Interviewer: The target is the DUF4232 domain-containing protein from Acidipropionibacterium acidipropionici.

Target sequence: MISRSSTRTRHSARVVAAAGHMGYQIRFQNTSGSPCTLQGYPGVSAVGHDNGTQLGKAAYRSGEKGSRVTLIPNASAYATIFAVNIGDGGGPLGSECKVGKADGWRIYPPGETHAAYVAQKGMKACTSKSDWLQIGPVHPGS

Starting nanobody: QVQLQESGGGLVQPGGSLRLSCAASGTSFRILVLGWYRQAPGKERELVASITITGYTKYAESVEGRFTISRDNVKNTLYLQMNSLKPEDTAMYYCRDEFLGSWGQGTQVTVSS

Designer: Every structure and effect here is a computer prediction, with no lab measurement behind it.

Interviewer: Numbering each chain sequentially, the first candidate is Y56V in the binder's CDR2 loop. The starting design has no reliable placement on the target, so the tyrosine has no known partners. Should I expect a boost in binding?

Designer: No, expect a decline. Valine gives up the aromatic ring and hydroxyl, but this candidate cannot be placed reliably either, so no contact explains the loss.

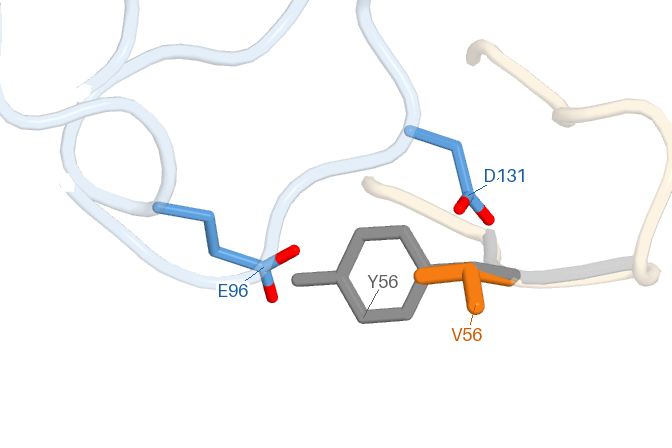
Y56V near target E96 and D131, with the old binder overlaid on the new pose; close-ups show old side chains in gray, new ones in orange and target residues in blue. Throughout, dashed lines are the polar contacts of just the one model drawn; the text goes by what most predictions agree on, which may be fewer bonds.

Interviewer: Assume V33A is introduced in CDR1, where the valine's contacts are also unknown. Is binding predicted to drop?

Designer: Yes, it is predicted to drop. The pose stays uncertain, so I can only suggest that alanine offers too little hydrophobic surface.

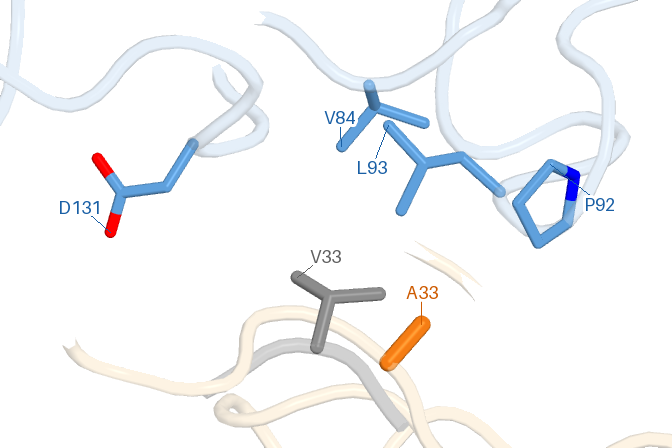
V33A with target V84, P92, L93 and D131.

Interviewer: Imagine a version differing only by I31E in CDR1 plus T54Y and K58H in CDR2, all positions without established partners. How would its predicted affinity compare?

Designer: It is roughly unchanged, and no dependable pose emerges. The replacements could each be neutral or could offset one another. We keep the starting design.

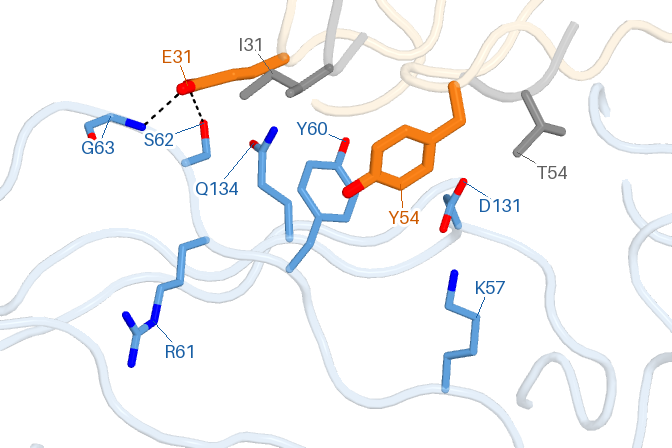
I31E and T54Y with target residues including Y60, S62, D131 and Q134.

Interviewer: Would T54N alone, with the threonine's surroundings still unresolved, make a stronger or weaker candidate in the predictions?

Designer: Neither; it seems equivalent and is not kept. One small polar side chain replaces another, and the placement remains unclear.

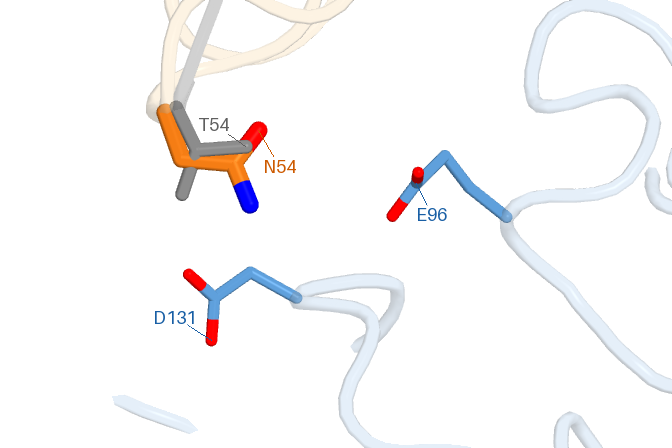
T54N with target E96 and D131.

Interviewer: In CDR3, E98 has no assignable contacts. Predict the direction in which E98N shifts affinity.

Designer: Downward; predicted affinity falls. Asparagine is shorter and uncharged, but without a trustworthy pose I cannot say which difference matters.

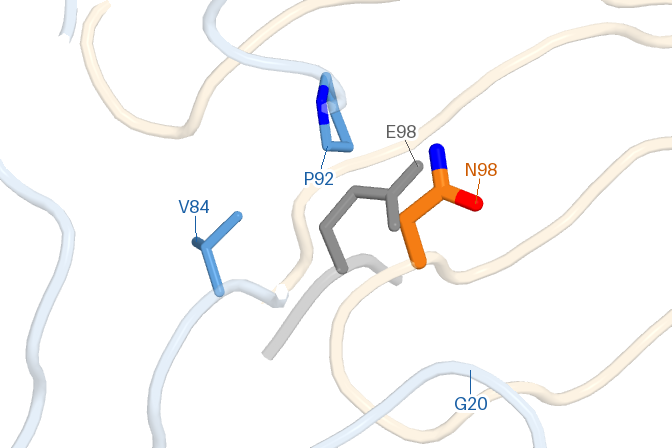
E98N with target G20, V84 and P92.

Interviewer: Back at the binder's T54, whose partners are unknown, should I expect T54I to boost binding?

Designer: No, a decline is expected, again with no settled pose. Isoleucine keeps threonine's branch near the backbone but is larger and lacks the hydroxyl. Since asparagine is tolerated, this position may prefer some polarity.

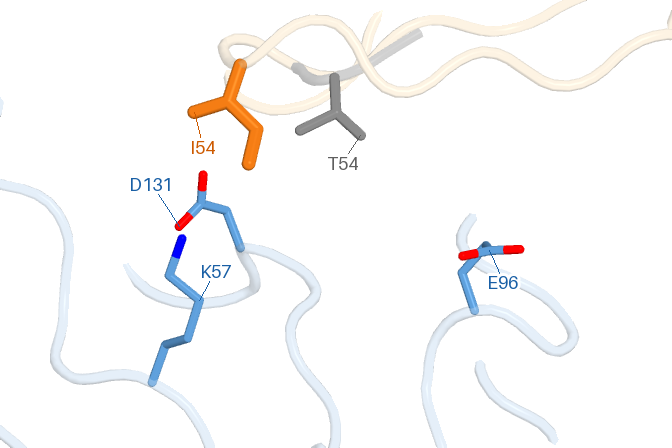
T54I with target K57, E96 and D131.

Interviewer: Suppose S50D, I53M and Y56N go into CDR2 together. None of the original residues can be located against the target. Is binding predicted to drop?

Designer: Yes, the prediction is lower, and the arrangement is still uncertain. This candidate also loses the tyrosine at 56, but the new charge or the methionine could equally be responsible.

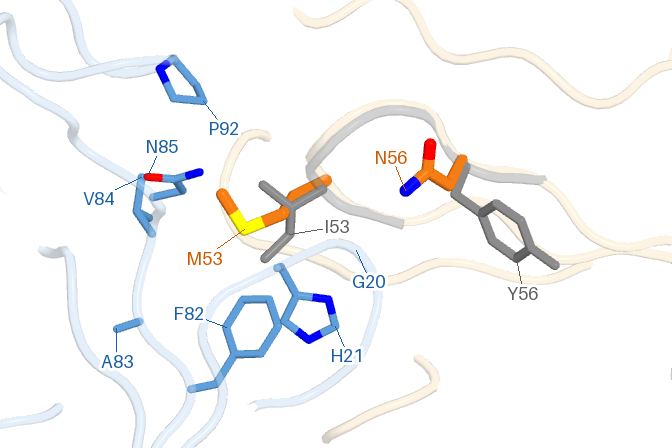
I53M and Y56N with target residues including F82, V84 and P92.

Interviewer: Picture a binder differing only by E98Q, the glutamate's partners still being undefined. How would its modelled affinity compare?

Designer: It is lower. Glutamine keeps glutamate's length and removes its charge. With asparagine also unfavorable, the acid may matter, though no reliable pose shows why.

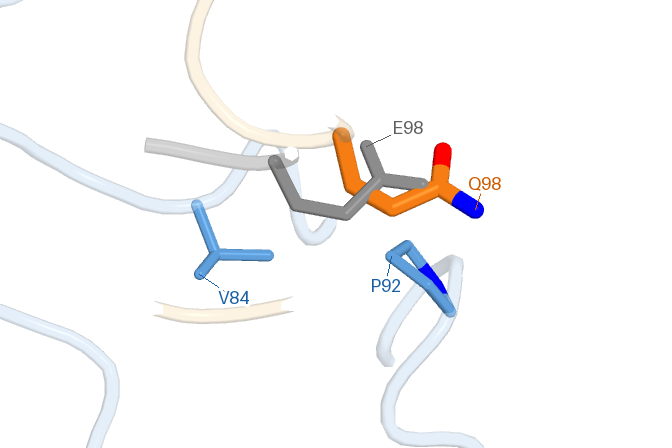
E98Q with target V84 and P92.

Interviewer: V33S puts a small polar residue in place of the CDR1 valine, whose contacts remain unresolved. Is it predicted to be a stronger or weaker binder?

Designer: Weaker, it seems, and its position on the target is doubtful. Serine and alanine both remove nonpolar bulk, which may be what this position needs.

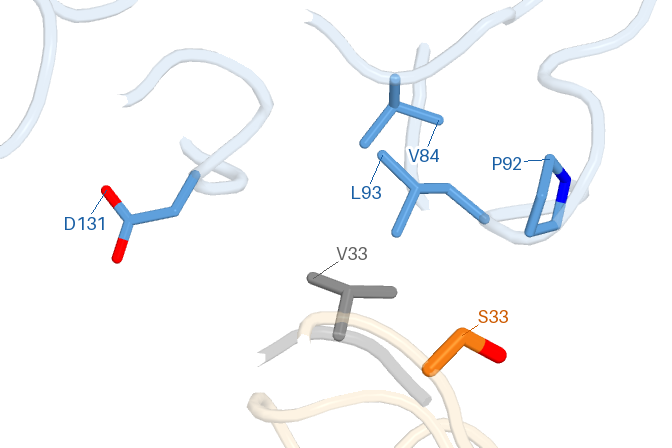
V33S with target V84, P92, L93 and D131.

Interviewer: Take I31V in CDR1 with E98T and F99L in CDR3, none with known contacts. Which way does predicted affinity move?

Designer: Downward, with no credible placement to explain it. Losing the glutamate fits the earlier declines at 98, but the replacements cannot be separated. The starting sequence remains the best design so far.

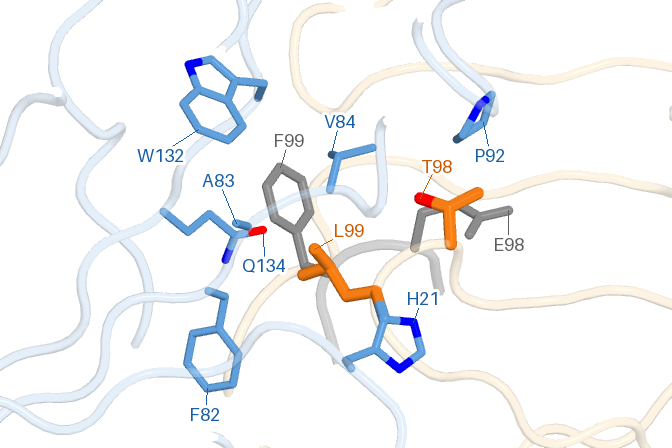
F99L and E98T with target residues including F82, V84, P92 and W132.

Interviewer: I53L swaps a CDR2 isoleucine, again without defined partners, for its isomer. Should I expect better binding?

Designer: No, expect a decline. Moving the branch might alter the loop's shape, but the pose is too uncertain to support an explanation.

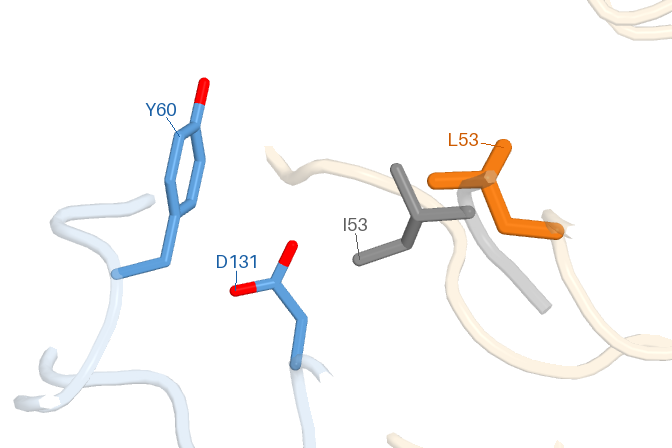
I53L with target Y60 and D131.

Interviewer: Assume T54S is introduced, removing a methyl group from that unplaced CDR2 threonine. Is binding predicted to drop?

Designer: No, it is predicted to rise, and the binder now has a credible pose. Its S54 forms a hydrogen bond with E96 in a target loop. Threonine has a hydroxyl too, so the gain may come from less crowding. A small, unbranched polar residue would fit the pattern: isoleucine is unfavorable, while asparagine brings no gain, nor does tyrosine in its combination. This becomes the best design so far.

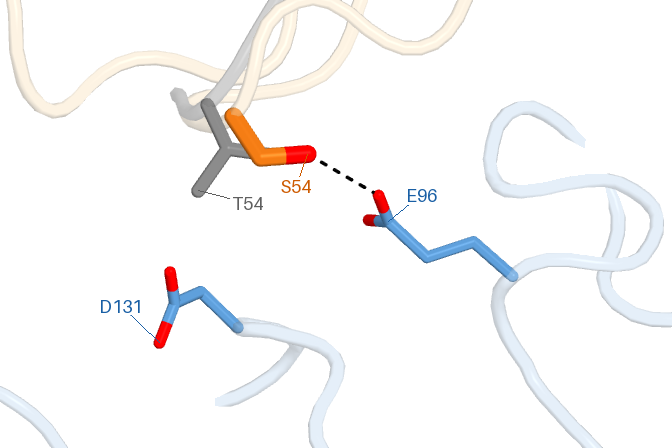
T54S with target E96 and D131.

Interviewer: In that design, the binder's V33 rests against target V84 and L93. Imagine a version differing only by V33N. How would its predicted affinity compare?

Designer: It is far lower, and the pose becomes unreliable again. Asparagine puts a polar amide against hydrophobic side chains that cannot satisfy its hydrogen bonds. Together with alanine and serine, this suggests that the position needs a nonpolar residue of sufficient size. Valine stays.

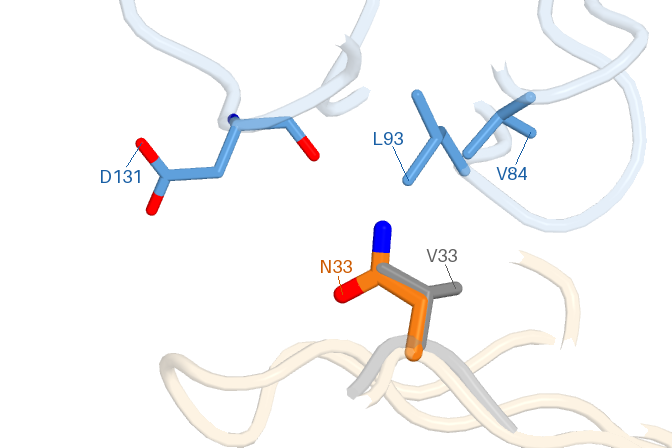
V33N with target V84, L93 and D131.

Interviewer: The binder's I31 makes a hydrogen bond through its backbone to target Q134. Would I31T be a stronger or weaker candidate in the predictions?

Designer: Stronger, it seems. T31 keeps that bond, which needs no particular side chain, and gains contact with target Y60. The smaller, more polar threonine may settle more easily beside the tyrosine. The best design so far now carries I31T and T54S.

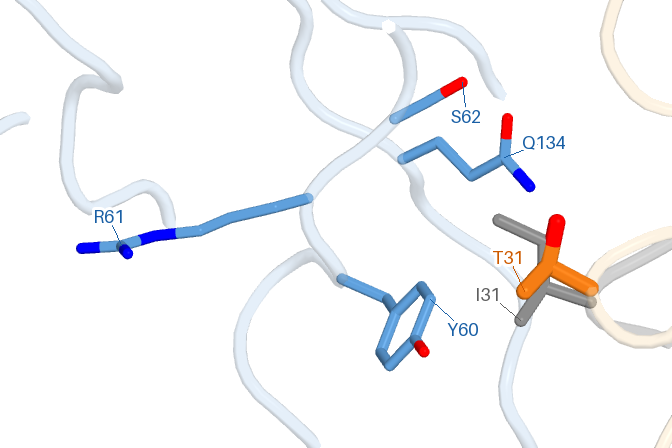
I31T with target Y60, R61, S62 and Q134.

Interviewer: F99 in the binder's CDR3 nestles against target F82, V84, W132, L133 and Q134. Predict how F99L alone shifts affinity.

Designer: Sharply downward in the prediction, with no dependable pose left. Leucine is hydrophobic too, so greasiness alone appears insufficient. Phenylalanine's broad, flat ring probably covers this partly aromatic patch in a way that leucine cannot. We keep F99.

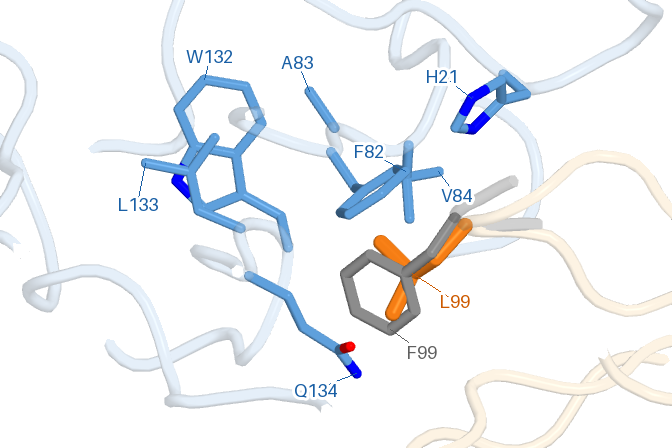
F99L with target residues including F82, V84, W132, L133 and Q134.

Interviewer: Now combine T31I, L32D and K58F. The binder's T31 touches target Y60 and bonds through its backbone to Q134. Its L32 has no consistent partner, and its K58 donates a hydrogen bond to the backbone of target G91. Should I expect a boost?

Designer: Yes, a large boost is predicted, and all three are carried forward. D32 accepts a hydrogen bond from target Y60, although it sits near the like-charged D131. F58 gives up the lysine's bond and lies against target G94, while the restored I31 has no steady contact.

The interface shifts elsewhere too. The binder's S28 now meets target G63 and E64 and bonds to the E64 backbone. Its V33 loses V84, and its T52 loses both contact with L93 and a hydrogen bond to E96.

Plausibly, aspartate makes an idle position useful, and the phenyl ring suits the flat backbone that a glycine leaves exposed. No candidate isolates either replacement, so the gain belongs to the set.

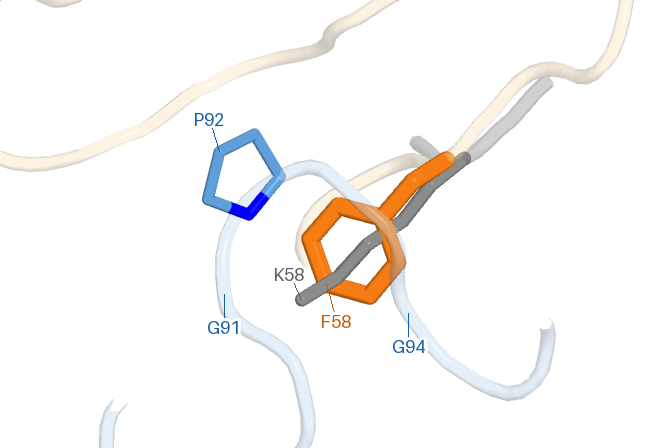
K58F with target G91, P92 and G94.

Interviewer: Assume D32P, S50L and Y56R are introduced. The binder's D32 has that bond to Y60, and its S50 touches target P92 and bonds to its backbone. Its Y56 leans on target L93 and E96, with hydrogen bonds to S95 and to the backbones of L93 and S95. Is binding predicted to drop?

Designer: Yes, it is predicted to drop steeply, and the placement is no longer reliable. Proline and leucine cannot make the old side-chain hydrogen bonds, and arginine trades a rigid ring for a flexible, charged chain. Any of these could contribute, so none is kept.

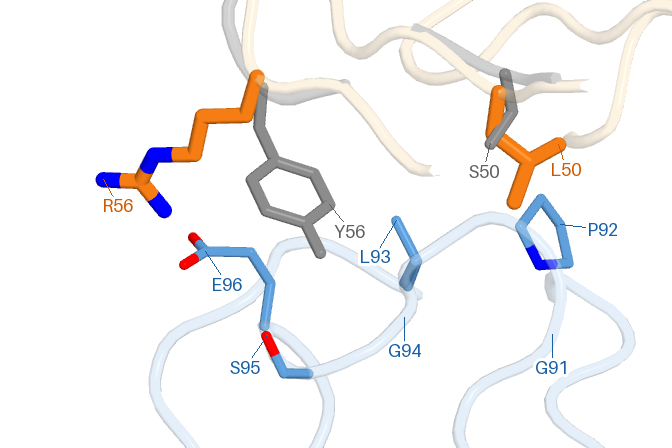
Y56R and S50L with the target loop from G91 to E96.

Interviewer: Which design is best overall?

Designer: The one with L32D, T54S and K58F, and isoleucine back at 31. It is predicted to bind far better than the start, with a confidently modelled interface.

Final sequence: QVQLQESGGGLVQPGGSLRLSCAASGTSFRIDVLGWYRQAPGKERELVASITISGYTFYAESVEGRFTISRDNVKNTLYLQMNSLKPEDTAMYYCRDEFLGSWGQGTQVTVSS

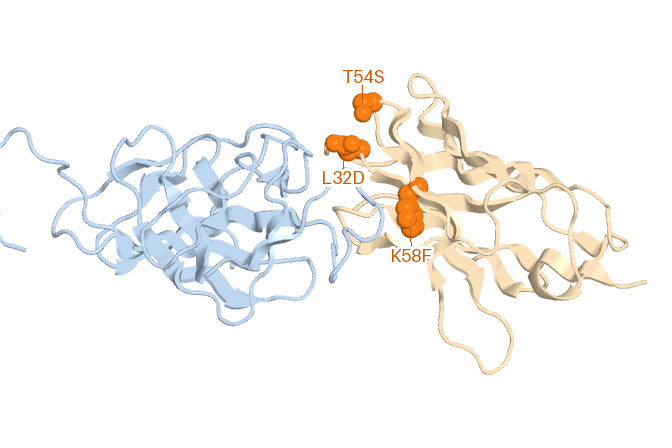
The final complex, with the target pale blue, the binder pale orange and the side chains changed by L32D, T54S and K58F as orange spheres.

Interviewer: What does this target want from a binder?

Designer: The predictions favor an aromatic ring at binder position 99, covering target Y60, F82, V84 and W132 through Q134. Beside it, the binder's L100 touches F82, and its E98 lies against V84 and P92.

Along the target loop from P92 to E96, they favor hydrophobic contact combined with hydrogen bonds to the backbone. The binder's V33 meets L93, its framework L47 and small, polar S50 meet P92, F58 covers G94, and Y56 offers both a ring and a hydroxyl. Serine is the favored residue tried at 54, although its bond to E96 is not evident in the final model.

In CDR1, the binder's S28, F29 and R30 together engage target Y60 and S62 through E64, with F29 also reaching F82 and R30 bonding to Q134. D32 supplies a hydrogen bond acceptor for Y60.

The clearest things to avoid, in the predictions, are leucine at 99 and asparagine at 33. Shrinking V33, replacing Y56, neutralizing E98, or using isoleucine at 54 or leucine at 53 also looks unfavorable, though that evidence comes from uncertain poses or combined replacements.